# A helical minibinder against a clostridial PilT domain protein

A binder for this site on the PilT protein domain protein from Clostridia faced mixed chemistry. Nonpolar side chains lay beside arginines and exposed backbone, so one small surface had to meet hydrocarbon, positive charge and hydrogen-bonding groups together.

Target sequence: MSLSGKIAVDANVILSAVIGGKAGRIFREATALEFVTVPAILDEVKKYLPVLAKKKGLSLGLMRSVLDLLPLTIASEETYADFLDQARVQVGNRDPDDVPLLALALSLACPVWSNDDDLKGLAEVKVYTTAELLAKRNTLIG

Starting binder, 66 residues: QLILLKAILKILKKILKIVEDKMDDDDDASKGGRRVLRFLKLVLLVATFGVQRLIREEKRKEKKKQ

Predicted starting complex, target first:
Amino acid sequence: MSLSGKIAVDANVILSAVIGGKAGRIFREATALEFVTVPAILDEVKKYLPVLAKKKGLSLGLMRSVLDLLPLTIASEETYADFLDQARVQVGNRDPDDVPLLALALSLACPVWSNDDDLKGLAEVKVYTTAELLAKRNTLIG
Amino acid sequence: QLILLKAILKILKKILKIVEDKMDDDDDASKGGRRVLRFLKLVLLVATFGVQRLIREEKRKEKKKQ
Repeated sequence: MSLSGKIAVDANVILSAVIGGKAGRIFREATALEFVTVPAILDEVKKYLPVLAKKKGLSLGLMRSVLDLLPLTIASEETYADFLDQARVQVGNRDPDDVPLLALALSLACPVWSNDDDLKGLAEVKVYTTAELLAKRNTLIG
Repeated sequence: QLILLKAILKILKKILKIVEDKMDDDDDASKGGRRVLRFLKLVLLVATFGVQRLIREEKRKEKKKQ
């Protein structure tokens, strides 16, 4: 059993939440979960946010405000640094940008929340999509 | 103050559910209406997450007062 209530959050679900997508329902309703991520994921989100705002015709200022207010805990590198080599082995030839998030999940013994199909192939980490979490949300309310 | 914040959160969540249900049911009925609903949803999200943060902060203050 992983640490109670923690889940490691990928950039794609954070982006869904800041544009008003279905991920936002999980962030505000699954209060039994602690949403954790790494600085690299937050940096990725911040980099893409202006491009996404232009593409969707949405207010960048409102999107930044949602991002700032999401109930995210940003893990320090000390939390997952010892698991970076194990994460690199698991990622293999896949996208190396996934390594820090996977290292966090391994260090906390917790699942990952992501809609990325590539992450679902990993043997040592349970990955949930937004749809899967929405199907479970009544059990995630504390 | 905590009681008021919780009441505001309840109202915001009810309004947000209405907007979300409307967006799910009325996909392309009005292009202008969809943009307004998305804008409104973002405003409501800022308010909702903001109030949730204030509730967490107020609970922290209540603990310190004992």

The binder's second helix supplied most of the interface. Its Arg38, Phe39, Leu42 and Val43 covered a patch formed by target Ile19, Leu58 and Leu62, while Val46 met target Ser65 and Phe49 sat among target Phe27, Arg28, Val66, Leu69, Leu70 and Pro71. Binder Lys41, Gln52 and Arg53 hydrogen-bonded to the target backbone. From the first helix, Leu16, Glu20 and Asp24 faced target Arg25 and Arg28.

All structures and binding changes here were computed, not measured. Each mutant was made from and compared with the best design so far, called the reference, and every swap was in the binder.

## Met23→Ile

After Met23→Ile, the binder was predicted to hold the target more tightly than the starting design did. Neither side chain at this first-helix position made lasting contact with the target, so the contacts did not explain the gain. The mutant became the reference.

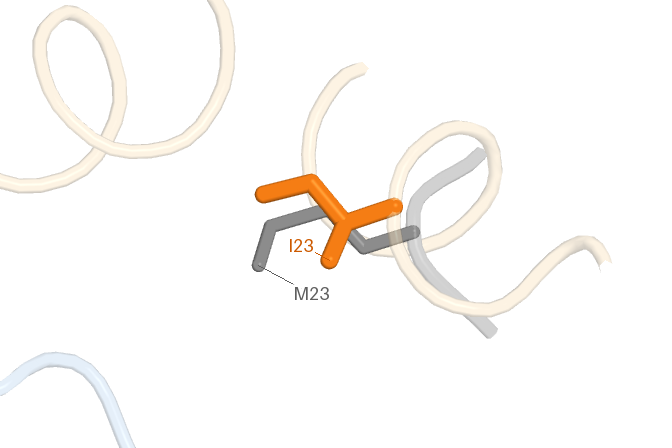
Met23→Ile, with the old side chain gray and the new one orange; target residues, blue in close-ups, are too distant to appear here. In every panel, a dashed line is a polar contact in that particular model; the discussion ignores those that don't recur across predictions.

## Thr48→Ile and Lys64→Ala

For this binder, Thr48→Ile with Lys64→Ala helped predicted binding. Thr48 had only grazed target Arg28, whereas isoleucine packed against it, plausibly using the hydrocarbon stretch of the arginine. Position 64 stayed off the interface, although its contribution could not be separated. Both swaps were carried forward.

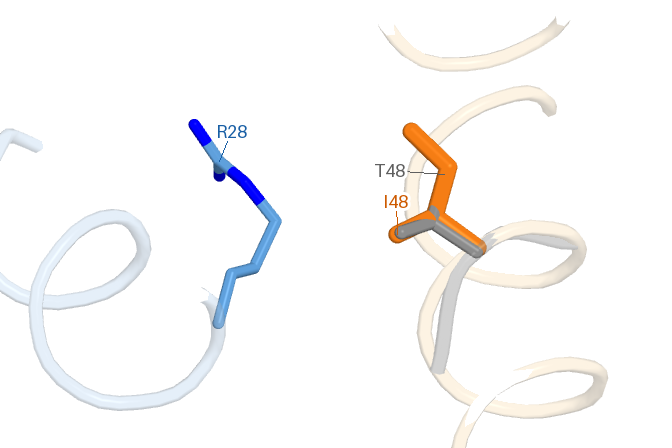
Thr48→Ile beside target Arg28.

## Leu16→Ile, Lys41→Tyr and Leu45→Ile

Set against the reference, the mutant with Leu16→Ile, Lys41→Tyr and Leu45→Ile was far inferior in computed binding. Tyr41 still lay against target Gly20 but lacked the lysine's hydrogen bond to that backbone. Residue 45 shifted from target Arg28 to Val66, while residue 16 remained marginal. The lost bond or the altered branching at 45 may have been responsible, and none of the swaps was kept.

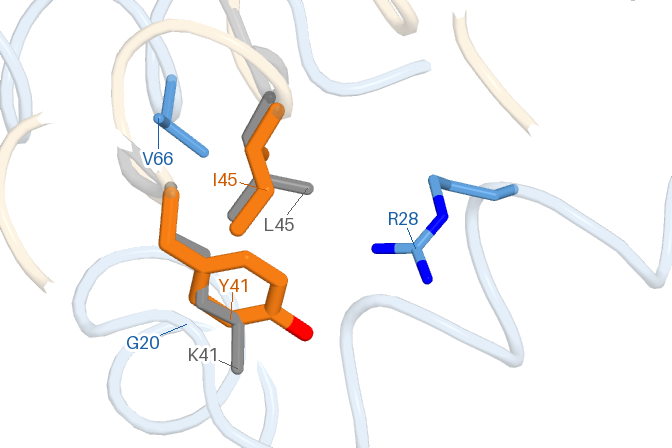
Leu45→Ile and Lys41→Tyr with target Gly20, Arg28 and Val66.

## Phe39→Gly, Ile48→Val and Arg53→Trp

The modelled effect of Phe39→Gly, Ile48→Val and Arg53→Trp was unfavorable for binding. The smaller residues at 39 and 48 gave up most of their packing against target Leu62 and Arg28, respectively. Trp53 retained neither the backbone hydrogen bond to target Asp68 nor the contact with Leu69. A new contact between binder Arg35 and target Gly57 apparently did not compensate, and the reference stood.

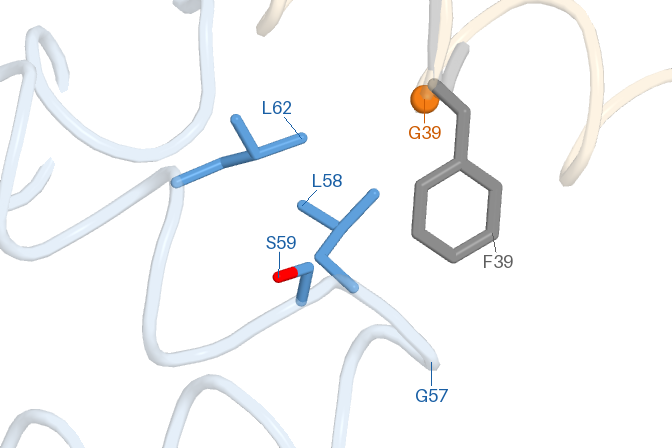
Phe39→Gly near target Gly57, Leu58, Ser59 and Leu62.

## Lys41→Gly, Leu42→Glu and Leu45→Asp

Following Lys41→Gly, Leu42→Glu and Leu45→Asp, the complex showed severely impaired binding in the model. Gly41 let go of target Gly20. Glu42 bonded to that backbone instead, but lost target Leu58 and brought a charge against Ile19 and Leu62. Asp45 formed a salt bridge with target Arg28. Stripping water from these carboxylates probably cost more than the new polar contacts repaid. The mutant was discarded.

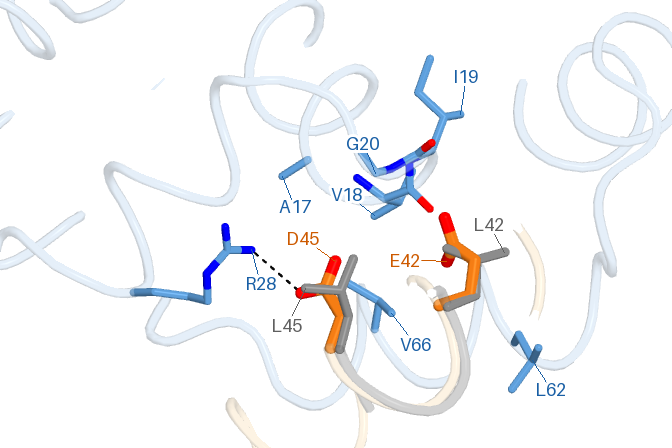
Leu42→Glu and Leu45→Asp among target residues including Ile19, Gly20, Arg28 and Leu62.

## Phe49→Leu

After Phe49→Leu, the binder was expected to grip about as tightly as the reference. Leucine kept target Arg28, Val66, Leu69 and Leu70 but no longer reached Phe27 or Pro71, and binder Ile48 lost its packing against Arg28. Covering the middle of this patch seemed to suffice, even without an aromatic ring. With no gain, Phe49 stayed.

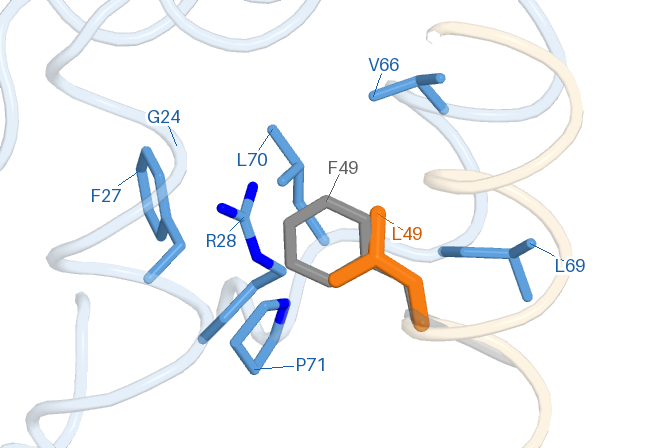
Phe49→Leu with target Phe27, Arg28, Val66, Leu69, Leu70 and Pro71.

## Arg38→Phe and Arg56→Glu

Together, Arg38→Phe and Arg56→Glu hindered predicted binding. Phe38 lay more fully against target Leu58 than arginine had, and binder Arg53 gained a hydrogen bond to the backbone of target Leu69. Glu56, however, lost the arginine's contact with target Pro71. That loss or the removal of positive charge may have outweighed the additions. Neither swap was retained.

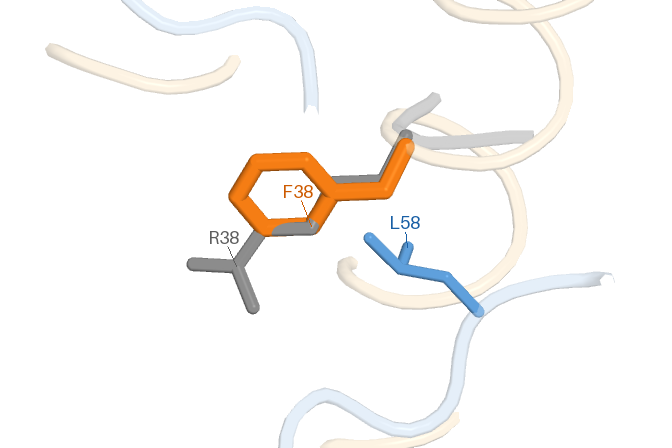
Arg38→Phe beside target Leu58.

## Gly32→Ala, Arg38→Lys and Lys41→Gln

Compared with the reference, the mutant with Gly32→Ala, Arg38→Lys and Lys41→Gln was superior in modelled binding. Where Arg38 had merely brushed target Leu58, lysine packed against it and hydrogen-bonded to the backbone of target Ile19. Gln41 preserved the bond to target Gly20, although binder Leu45 eased away from target Arg28.

Ala32 stayed clear of the target but may have steadied the second helix, since alanine favors helices more than glycine does. No swap could be credited alone, and all three entered the new reference.

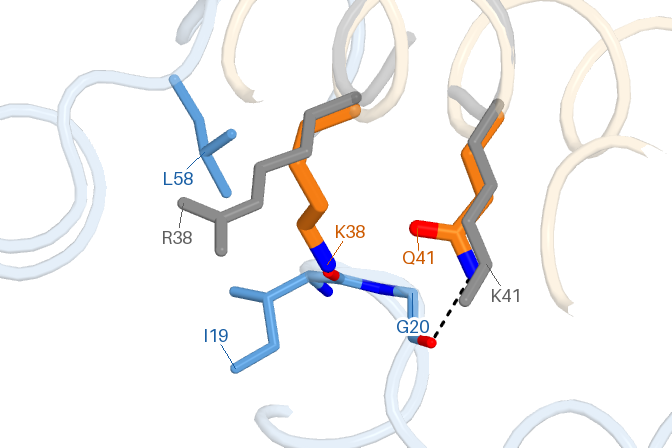
Lys41→Gln and Arg38→Lys with target Ile19, Gly20 and Leu58.

## Val43→Ala, Phe49→Leu and Gly50→Ala

The computed effect of Val43→Ala, Phe49→Leu and Gly50→Ala was neutral for binding. Ala43 scarcely reached target Leu62, and Leu49 relinquished target Phe27 and Pro71, while Ala50 settled against target Leu69. At target Arg28, binder Leu45 gained packing as the Leu16 contact and Glu20 salt bridge disappeared. Gains and losses may have balanced, and the reference was kept.

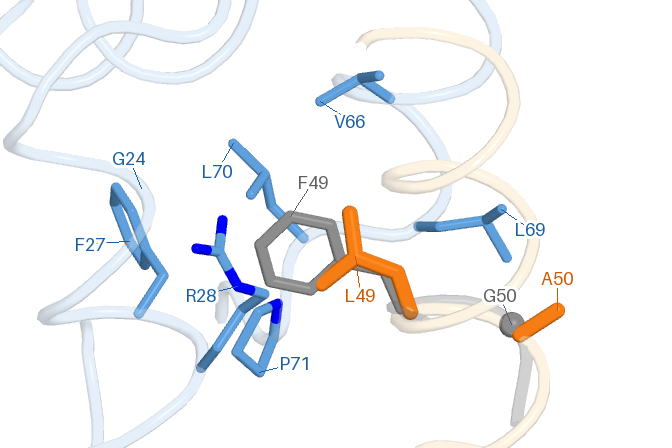
Phe49→Leu and Gly50→Ala near target residues including Phe27, Arg28, Leu69 and Pro71.

## Val43→Ala and Lys59→Glu

Following Val43→Ala and Lys59→Glu, predicted binding was essentially unchanged. Alanine again surrendered most of the contact with target Leu62, this time with no new contact to offset it, suggesting that Val43 contributed little. The charge reversal at 59 lay outside the interface. Neither swap was adopted.

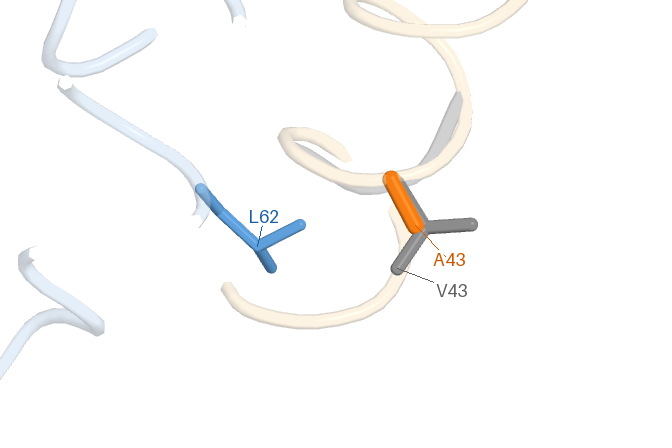
Val43→Ala beside target Leu62.

## Lys22→Arg and Phe49→Leu

With Lys22→Arg and Phe49→Leu, the modelled binder held on about as firmly as the reference. Residue 22 did not engage the target in either form. Leu49 again covered a smaller patch, and target Arg28 exchanged binder Leu16 and Glu20 for Leu45, apparently at little net cost. The reference remained.

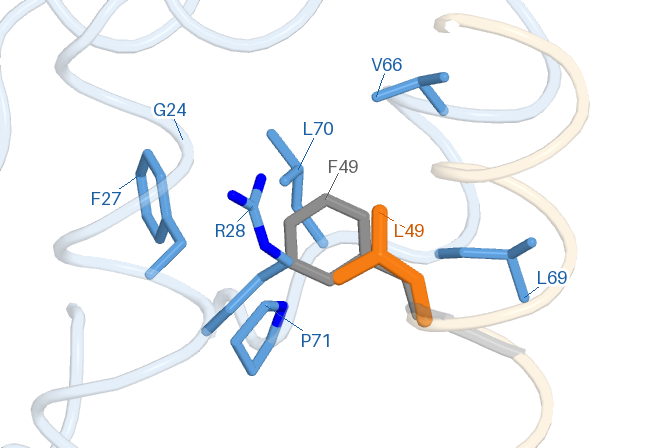
Phe49→Leu amid target residues including Arg28, Val66, Leu69 and Leu70.

## Leu16→Glu, Phe49→Val and Gln52→Trp

For this binder, Leu16→Glu, Phe49→Val and Gln52→Trp greatly hindered predicted binding. The mutant could not be placed reliably on the target, so its contacts were unknown. All the replaced residues had packed against target Arg28, and Gln52 had also bonded to its backbone. Changing charge, reach and bulk together may have disrupted that region. The swaps were dropped.

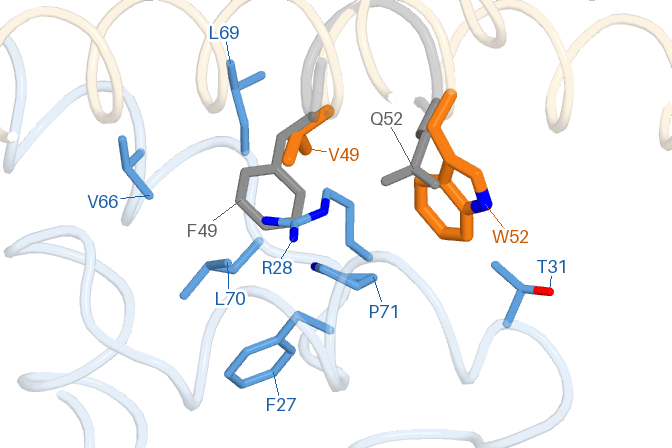
Phe49→Val and Gln52→Trp with target residues including Phe27, Arg28, Thr31 and Leu69.

## Leu45→Thr

Against the reference, the Leu45→Thr mutant proved inferior in computed binding. Leucine had lightly touched target Ala17, Gly20, Arg28 and Val66, whereas threonine packed only against Val66. This isolated swap suggested that a longer nonpolar side chain spanning the gap was useful even when its individual contacts looked weak. Threonine's lower preference for helices could also have mattered. Leu45 was retained.

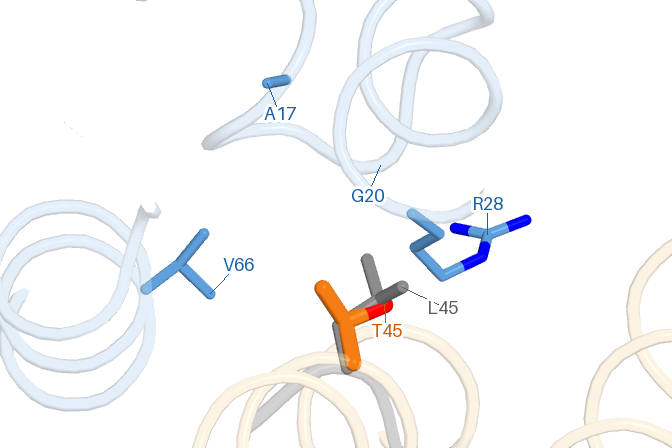
Leu45→Thr with target Ala17, Gly20, Arg28 and Val66.

## Lys38→Thr and Val46→Asn

The predicted effect of Lys38→Thr with Val46→Asn was unfavorable for binding. Thr38 lost the backbone bond to target Ile19 and most of the contact with Leu58. Asn46 stayed against target Ser65 and added hydrogen bonds to it and to the backbone of Leu62 and Val66. These may only have replaced bonds to water, leaving the loss at 38 unpaid, but the swaps were not tested separately. Neither was kept.

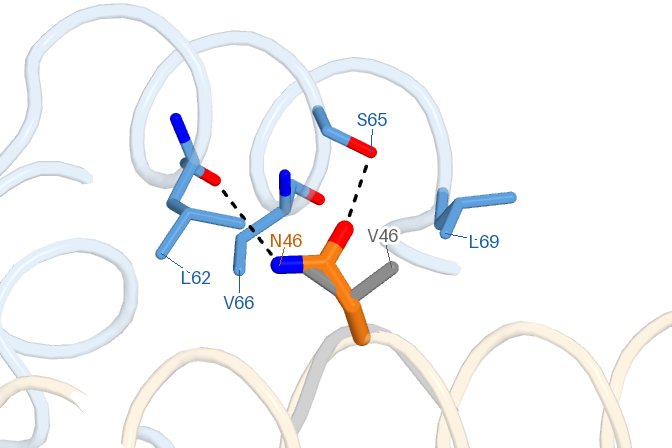
Val46→Asn with target Leu62, Ser65, Val66 and Leu69.

## Arg60→Ala and Lys65→Gln

Following Arg60→Ala and Lys65→Gln, the complex showed about the same computed binding. Both positions lay toward the end of the second helix, without lasting target contact before or after, which probably explained why their charges were dispensable. The reference was unchanged.

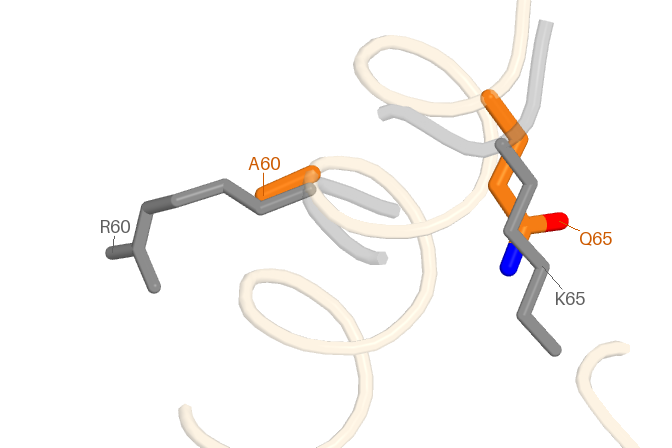
Arg60→Ala and Lys65→Gln, with no target residue near enough to be drawn.

## Phe49→Leu in the current reference

After Phe49→Leu alone, the binder was again predicted to hold on about as tightly as the reference. Contacts with target Phe27 and Pro71 lapsed as before, and target Arg28 traded binder Leu16 and Glu20 for Leu45. That rearrangement therefore needed no accompanying swap. The reference kept its phenylalanine.

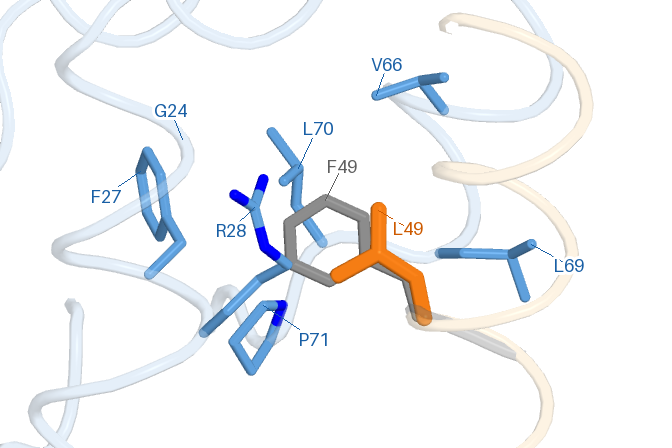
Phe49→Leu near target residues including Phe27, Arg28, Leu70 and Pro71.

## Asp25→Asn, Gln41→Arg and Phe49→Leu

For this binder, Asp25→Asn, Gln41→Arg and Phe49→Leu were together binding-neutral in the model. Arg41 bonded to the backbone of both target Ile19 and Gly20, while binder Lys38 lost its bond to Ile19, so one donor seemed to replace another. Leu49 made its usual smaller footprint, binder Leu45 replaced Leu16 against target Arg28, and binder residue 25 stayed off the interface. None of the swaps was adopted.

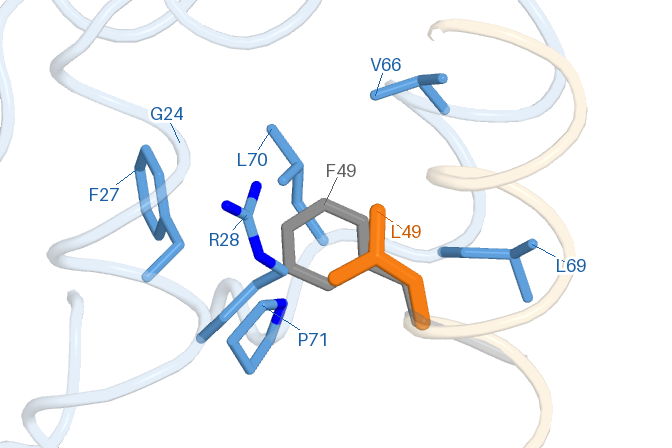
Phe49→Leu with target residues including Arg28, Val66, Leu69 and Leu70.

## Glu20→Asp and Leu42→Trp

Set against the reference, the mutant with Glu20→Asp and Leu42→Trp was far inferior in predicted binding, and no dependable arrangement of the complex emerged. Leu42 had fitted among target Ile19, Leu58 and Leu62, where tryptophan may have been too bulky. Shortening Glu20 could also have broken its salt bridge with target Arg28, although other mutants had lost that bridge without an overall penalty. Both swaps were discarded.

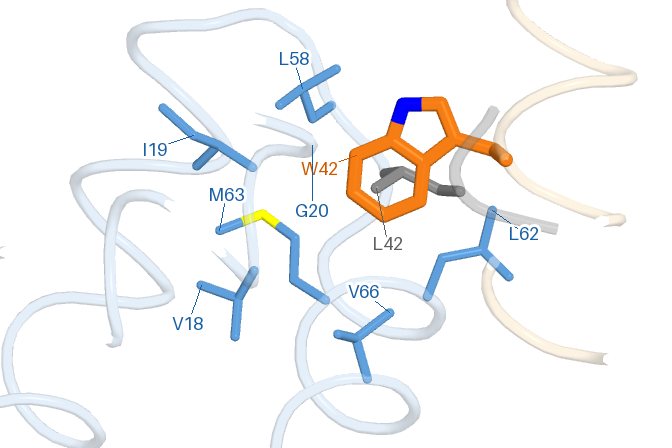
Leu42→Trp among target residues including Ile19, Leu58, Leu62 and Val66.

## The final design and what the site favored

The best design carried Met23→Ile, Gly32→Ala, Arg38→Lys, Lys41→Gln, Thr48→Ile and Lys64→Ala. Its predicted binding was far better than that of the start, and its interface was modelled with confidence.

Final binder: QLILLKAILKILKKILKIVEDKIDDDDDASKAGRRVLKFLQLVLLVAIFGVQRLIREEKRKEKAKQ

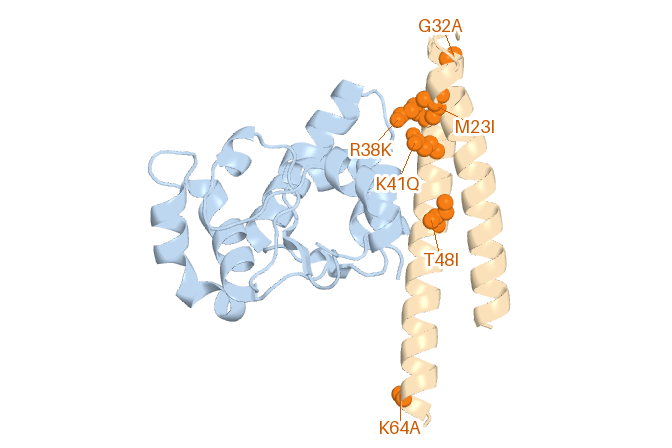
The final complex, with the target pale blue, the binder pale orange and side chains that differ from the start as orange spheres.

The predictions favored a nonpolar stripe along the binder's second helix: Leu42 among target Ile19, Leu58 and Leu62, Phe39 beside it, leucine at 45, and either phenylalanine or leucine at 49. Position 43 tolerated alanine. Isoleucine at 48 accompanied a gain, although its packing on target Arg28 was not prominent in the final complex.

Around that stripe, the models favored long hydrogen-bond donors reaching the target backbone: lysine at 38, glutamine or arginine at 41, and the original Gln52 and Arg53. Since these were changed only alongside other residues, their individual worth remained an inference.

The predictions argued against threonine at 45 and, less directly, against isoleucine or aspartate there, charge or great bulk at 42, glycine at 39 or 41, and tryptophan at 52 or 53. Extra polar contacts did not rescue mutants that gave up existing packing or backbone bonds.